User: The target is adenylate kinase from Pseudomonadota.

Target sequence: MSKRIYISGASGAGVSTLGAALADSLQVPHFDVDDYYWCPTDPPFEQSRPPEERLLLLKRALADLPWVLSGSLDDWGAELIQRADLVVFIDTPTLLRLERLRSRELQRYGQRILLGGDMHANHQKFLAWAESYETGSRAGRSRPRHELWLKHLTKPTLRLNGEMTVAELLMNVLTAIPDLHHQKSTRA

Starting binder: DFFDEHFRFSDEDEYREFRELFLKVREYRRNEDELSPGERRDKKRALRKFARLYLKHKRRFAR

In silico complex, binder last:
């Protein structure tokens, strides 16, 4: 049976990392929403695609495949969430998310995010936006929006503490997939 | 199966333990609302051990 798993959480929660590990373990494609959300510019993260374009591109990529999809579909991708067999939400404390975001951006962009670099201002705005997740006093994903969405979600849902290691997160997801064992009996 | 296809253990006892930890965590998950505090602690310990075995095994197959 096809496996279609959607992984969501705040920026810096570990959703893409878990997504890659899970897709590798299940041997299904991994799709990162950010690859469809943003126009591929340099510097990156300057211009988002229109919502209808994101949805069209993702629908084509997902096709009729099994998949692991990680990232934010807030406000535009509910149709795709309905196709998932399991929804995973990673809940990671904001302080830890910010530490992870700072570390990842420094590793990836180096001097560009430091004072005097061409990405410094965008980096600072991004961290401020990420920090305000808990209150939601700005556009985009937020704790209040995620909690409301989770409350009304009818799909099977797994909520995980993002302080766990990627291996621990992965094991939690694998033990929540009900038909993993049935493939053993049908293969010669 | 999934385990045989993705994991290759040279130690049969270690492989048996890996599968037993998976089944234990899954059973705890199915009964999550009914777990005693002791069972919740045991689930945590099992998950950590399962994760350590996974990492040990997975690195041996990574390119």
């Amino acid at each position: 049976m096809s496996k279609r798993i959607y992984i969501s959480g705040a920026s810096g929660a570990g959703v893409s990392t878990l997504g890659a590990a899970l897709a590798d373990s299940l041997q299904v494609p991994h799709f990162d929403v950010d690859d469809y959300y943003w126009c591929p510019t340099d510097p990156p993260f300057e211009q988002s695609r229109p919502p209808e374009e994101r949805l069209l591109l993702l629908k084509r990529a997902l096709a009729d495949l099994p998949w692991v999809l990680s990232g934010s579909l807030d406000d535009w991708g509910a149709e795709l969430i309905q196709r998932a067999d399991l929804v995973v939400f990673i809940d990671t404390p904001t302080l830890l998310r910010l530490e992870r975001l700072r570390s990842r951006e420094l590793q990836r962009y180096g001097q560009r995010i430091l004072l005097g670099g061409d990405m410094h201002a965008n980096h600072q705005k991004f961290l401020a936006w990420a920090e305000s997740y808990e209150t939601g006093s700005r556009a985009g994903r937020s704790r209040p929006r995620h909690e409301l969405w989770l409350k009304h979600l009818t799909k099977p849902t797994l909520r995980l503490n993002g302080e766990m290691t990627v291996a621990e997160l992965l094991m939690n997801v694998l033990t929540a997939i009900p038909d993993l064992h049935h493939q053993k009996s049908t293969r010669a | 199966d999934f385990f045989d296809e993705h994991f290759r253990f040279s130690d049969e006892d270690e492989y048996r333990e890996f599968r037993e930890l998976f089944l234990k965590v899954r059973e705890y998950r199915r009964n999550e609302d009914e777990l005693s505090p002791g069972e919740r602690r045991d689930k945590k310990r099992a998950l950590r051990k399962f994760a350590r075995l996974y990492l040990k095994h997975k690195r041996r197959f990574a390119r």

Model: All structures and effects on binding here are computed, and none has been measured.

User: What happens if the binder's Arg26 goes to Pro and Phe50 to His?

Model: The pair is predicted to be harmful. In the starting baseline, Arg26 hydrogen-bonds to the target's His181 and Phe50 lies against its Met171. The variant cannot be placed reliably, so its contacts are unknown. Proline may disrupt the binder's second helix, and histidine is a more polar partner for methionine.

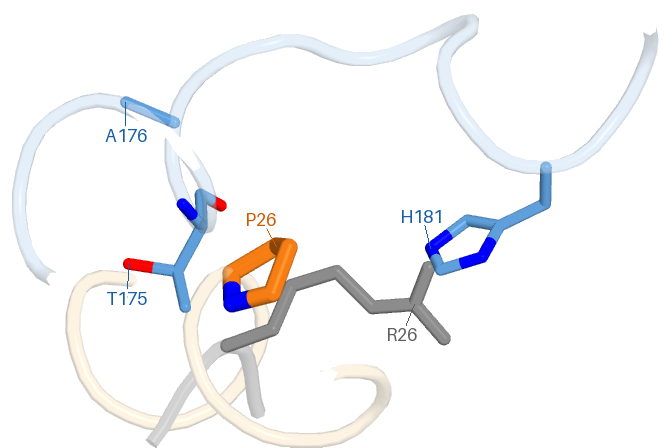
Arg26 to Pro, overlaid on the earlier pose near Thr175, Ala176 and His181, with the old side chain gray, the new one orange and target residues blue. Each close-up shows one of several predicted models, with close polar atoms joined by dashes; the discussion ignores those that don't recur across predictions.

User: And Phe2 to Tyr with Ala51 to Lys?

Model: This design is predicted to bind worse, and its placement is uncertain. Phe2 originally meets the target's Leu26, Leu174 and Leu180, while Ala51 sits against its Ala167 and Glu168. Lysine may be too long for that spot, despite the nearby negative charge.

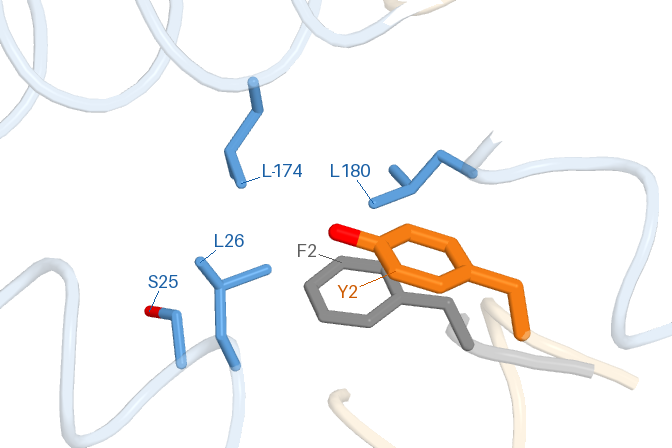
Phe2 to Tyr, overlaid on the earlier pose near target Ser25, Leu26, Leu174 and Leu180.

User: What about Val25 to Ile with Phe50 to Ala?

Model: These are predicted to stabilize the complex greatly, and both enter the baseline. Position 25 still touches the target's Thr175, and position 50 its Met171, but the binder shifts. Its Phe7 gains the target's Leu174, Phe18 gains Met171 and Arg29 rests on Thr175, while Phe2 leaves Leu174. Removing the ring may let the helices settle differently, with isoleucine filling more space.

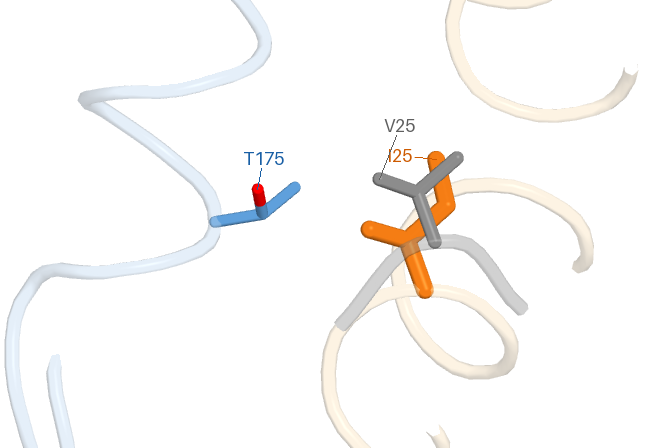
Val25 to Ile beside target Thr175.

User: How does His6 to Gln with Arg29 to Gln fare?

Model: It is computed to be strongly unfavorable. Gln6 keeps the hydrogen bond to the backbone of target Ser25 but loses histidine's contact with Leu26. Gln29 still hydrogen-bonds to the target's Asn172 and Thr175, yet no longer lies along Asn172, and the binder's Arg26 leaves Thr175. Hydrogen bonds alone apparently cannot replace close packing.

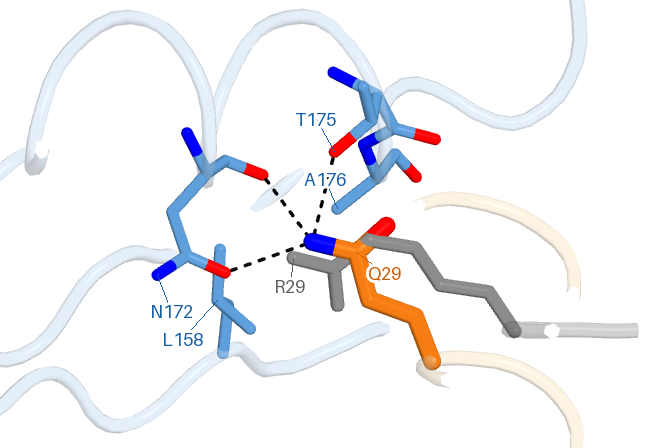
Arg29 to Gln among target Leu158, Asn172, Thr175 and Ala176.

User: Suppose Arg29 goes to Asn and Leu47 to Gln.

Model: Binding is predicted to be much worse. Asn29, probably too short, loses arginine's hydrogen bonds and only grazes the target's Thr175 and Ala176. Gln47 hydrogen-bonds to target Asn172 but gives up leucine's nonpolar contact with that residue and Met171.

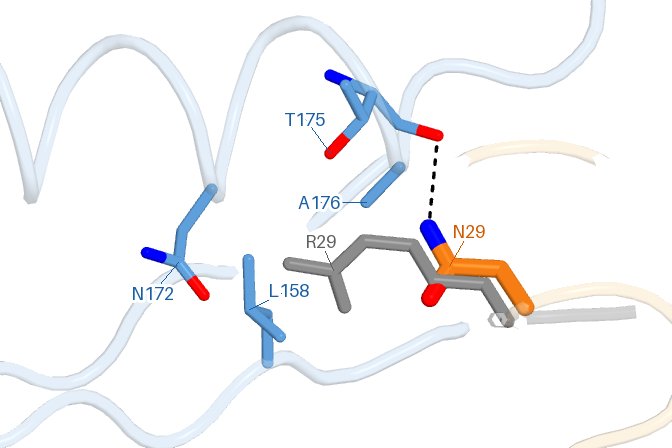
Arg29 to Asn among target Leu158, Asn172, Thr175 and Ala176.

User: What do Phe2 to Tyr and Ala51 to Phe do together?

Model: They are predicted to destabilize the complex severely. The baseline has Phe2 against target Leu180 and Ala51 against Ala167 and Glu168, whereas the variant has no dependable arrangement. A ring at 51 could crowd the target's helix, as lysine might.

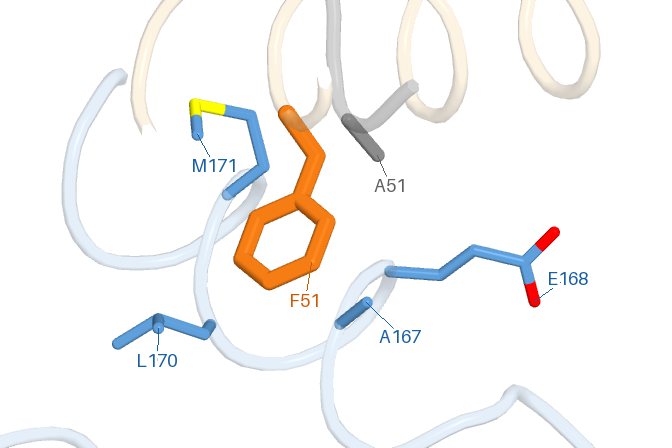
Ala51 to Phe near target Ala167, Glu168, Leu170 and Met171.

User: How about Leu23 to His with Ala50 to Phe?

Model: The predicted effect is very harmful. His23 reaches the target's His181, where leucine had no lasting contact, and Phe50 touches Thr175 as well as Met171. However, the binder's Leu47 loses Met171. The ring may displace its neighbor, which fits the earlier gain with alanine, though neither design changes position 50 alone.

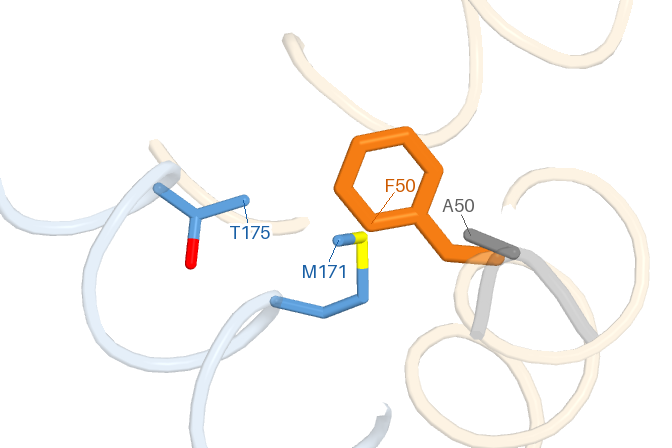
Ala50 to Phe beside target Met171 and Thr175.

User: And Asp1 to Met with Phe2 to Tyr?

Model: That is predicted to be harmless but no improvement, so the baseline stays. Met1 skims the target's His181 and Lys184, where aspartate made no stable contact. Tyr2 keeps Leu180 and adds Gln183. Tyrosine's tolerance here casts suspicion on position 51 in the earlier pairs.

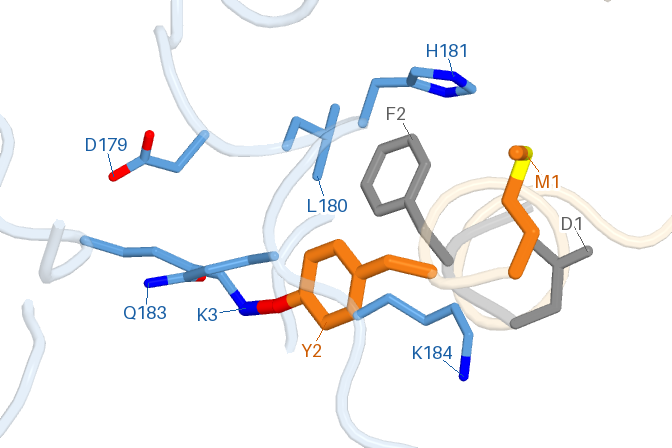
Phe2 to Tyr and Asp1 to Met near target Lys3, Asp179, Leu180, His181, Gln183 and Lys184.

User: What follows from Phe3 to His and Phe7 to Val?

Model: The design is predicted to bind worse. Neither residue at position 3 engages the target steadily, while Val7 loses the ring's contact with target Leu174, probably for lack of reach. The binder's Asp1 gains a backbone hydrogen bond to His182 but also approaches the like-charged Asp179.

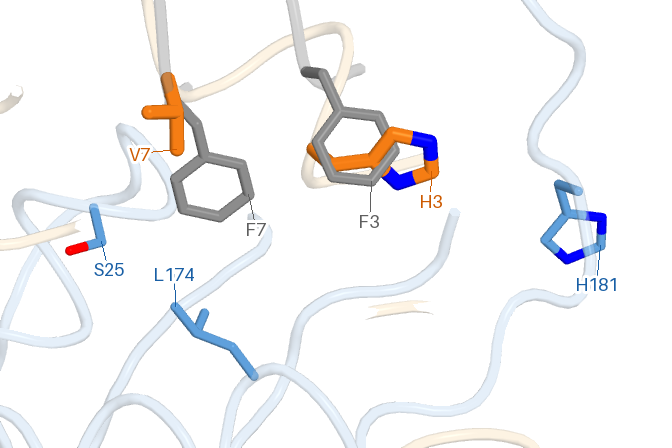
Phe7 to Val and Phe3 to His near target Ser25, Leu174 and His181.

User: What if Phe2 goes to Leu and Phe18 to Met?

Model: The combination is computed to be highly unfavorable. The binder moves, Leu2 trades the target's Leu180 for Ile177 and Pro178, and Met18 keeps Met171. The binder's Glu5 even gains a salt bridge to target Lys3. These contacts do not explain the loss, though flat rings may fit better.

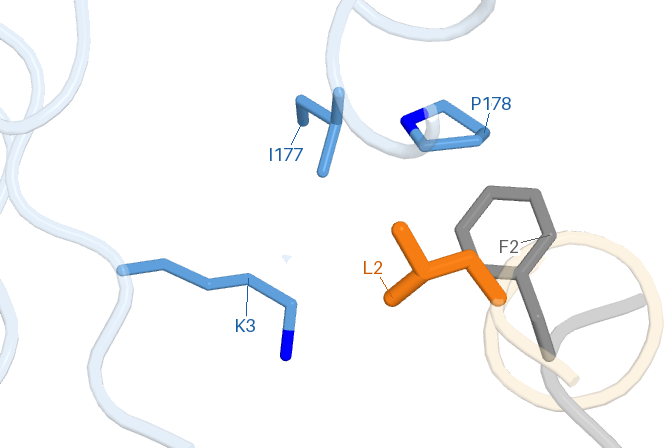
Phe2 to Leu near target Lys3, Ile177 and Pro178, with the old binder overlaid on the new pose.

User: And Phe22 to Leu with Leu55 to Asp?

Model: Predicted binding is about the same, and neither is kept. Leu22 retains the target's Met171 and Thr175 but loses Leu174, which the binder's Phe2 picks up as the pose adjusts. Position 55 only brushes target Ala167 either way, which may be why a charge is tolerated.

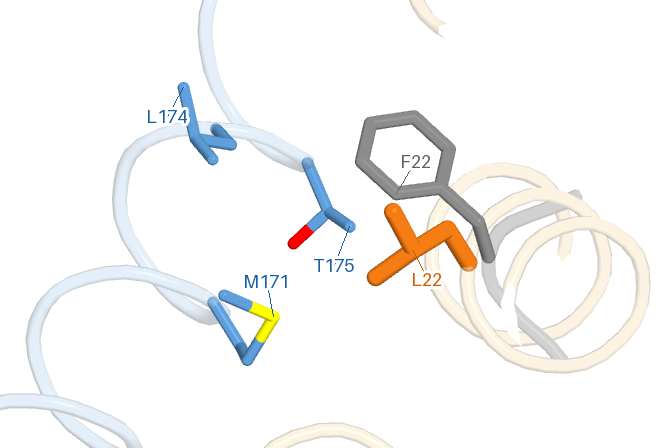
Phe22 to Leu beside target Met171, Leu174 and Thr175.

User: How do Phe3 to Gly and Leu47 to Ala turn out?

Model: They are predicted to be very harmful, leaving the binder's placement unresolved. Alanine probably cannot cover the target's Met171 and Asn172 as Leu47 does. Phe3 has no regular target contact, but glycine could loosen the first helix.

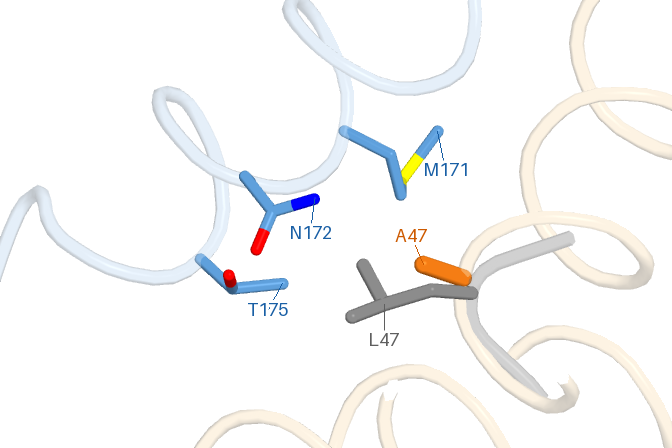
Leu47 to Ala near target Met171, Asn172 and Thr175.

User: What about Phe3 to Arg with Phe18 to Leu?

Model: This pair is predicted to destabilize the complex markedly. Position 3 remains out of steady contact, Leu18 loses target Met171, and the binder shifts so that its Phe7 leaves Leu174. Both replacements of Phe18 accompany large losses, suggesting that its ring matters, though Phe3 might also support the fold.

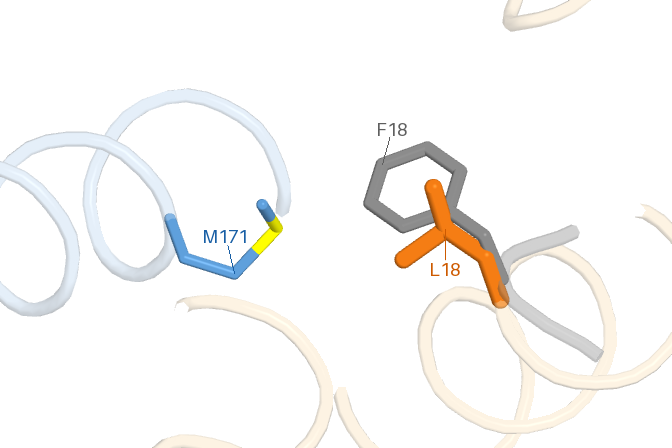
Phe18 to Leu near target Met171.

User: And Phe22 to Met with Phe61 to Lys?

Model: These are predicted to be helpful, and both join the baseline. Met22 keeps the target's Met171 and Thr175 while releasing Leu174. The binder repositions: its Phe2 gains Ile177 and Pro178 and Phe7 gains Ser25, although Arg29 loses its hydrogen bonds to Asn172. Leucine at 22 also releases Leu174 without a benefit, so methionine's flexibility may matter. Position 61 has no steady target contact before or after, but lysine could contribute by suiting a solvent-facing site.

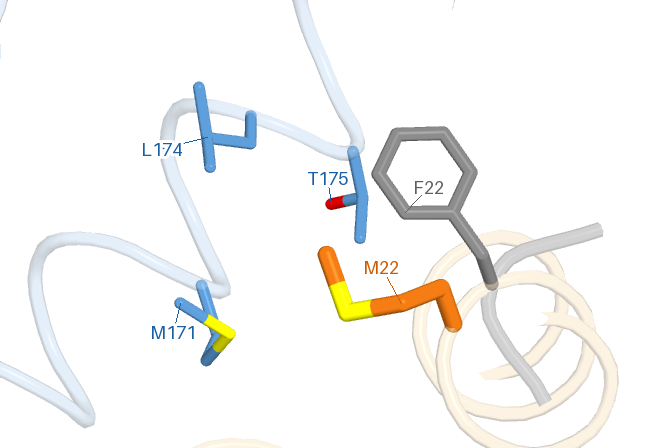
Phe22 to Met beside target Met171, Leu174 and Thr175.

User: What does Gly38 to Glu with Arg63 to Gln do?

Model: It is computed to be neutral, and the baseline stands. Neither position holds a contact with the target before or after. The binder's Arg26 slips off target Thr175 at no evident cost.

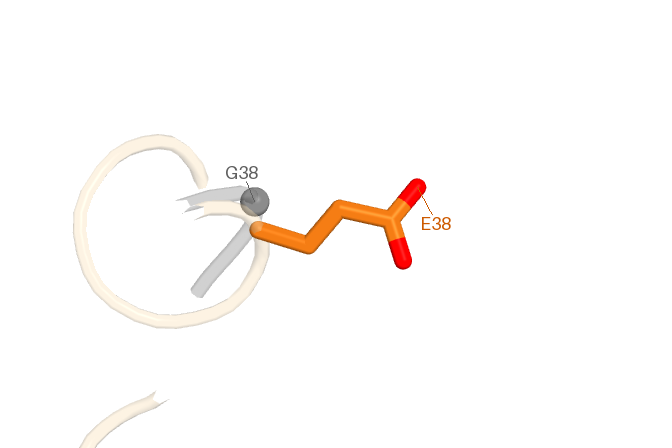
Gly38 to Glu, with no target residue close enough to draw.

User: Which design is best overall?

Model: The one carrying Phe22 to Met, Val25 to Ile, Phe50 to Ala and Phe61 to Lys. It is predicted to bind far better than the start, with a confidently modelled interface.

Final binder: DFFDEHFRFSDEDEYREFRELMLKIREYRRNEDELSPGERRDKKRALRKAARLYLKHKRRKAR

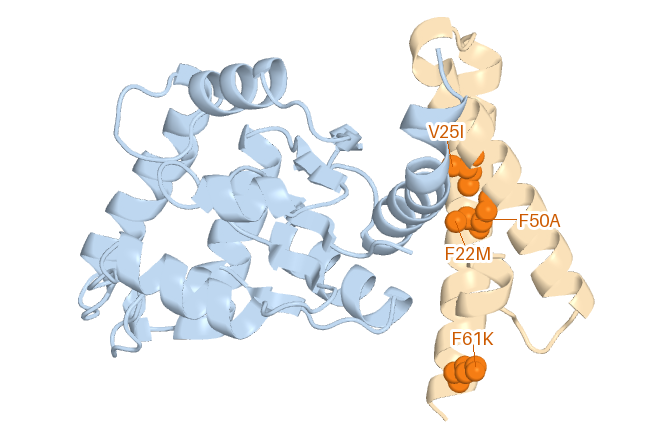
The final complex, with the target pale blue, the binder pale orange and side chains that differ from the start as orange spheres.

User: What does this target want from a binder?

Model: The predictions favor nonpolar cover of the target helix bearing Met171, Leu174 and Thr175. The binder's Phe18, Met22, Ala50 and Tyr54 surround Met171, Ile25 meets Thr175, and Leu47 lies against Asn172. Aromatic rings seem to suit binder positions 2 and 7, reaching the target's Leu26, Ile177 and Pro178, and its Ser25 and Leu174, respectively.

Long, positive side chains supply the polar contacts. The binder's Arg29 hydrogen-bonds to target Thr175 and joins Arg26 and Arg30 in salt bridges to Asp179, while its Lys58 pairs with target Asp24.

Because the mutations come in pairs, individual preferences remain inferences. The predictions favor keeping binder positions 50 and 51 small, and avoiding proline at 26, shorter side chains at 29, a small or polar residue at 47, and loss of the rings at 7 and 18.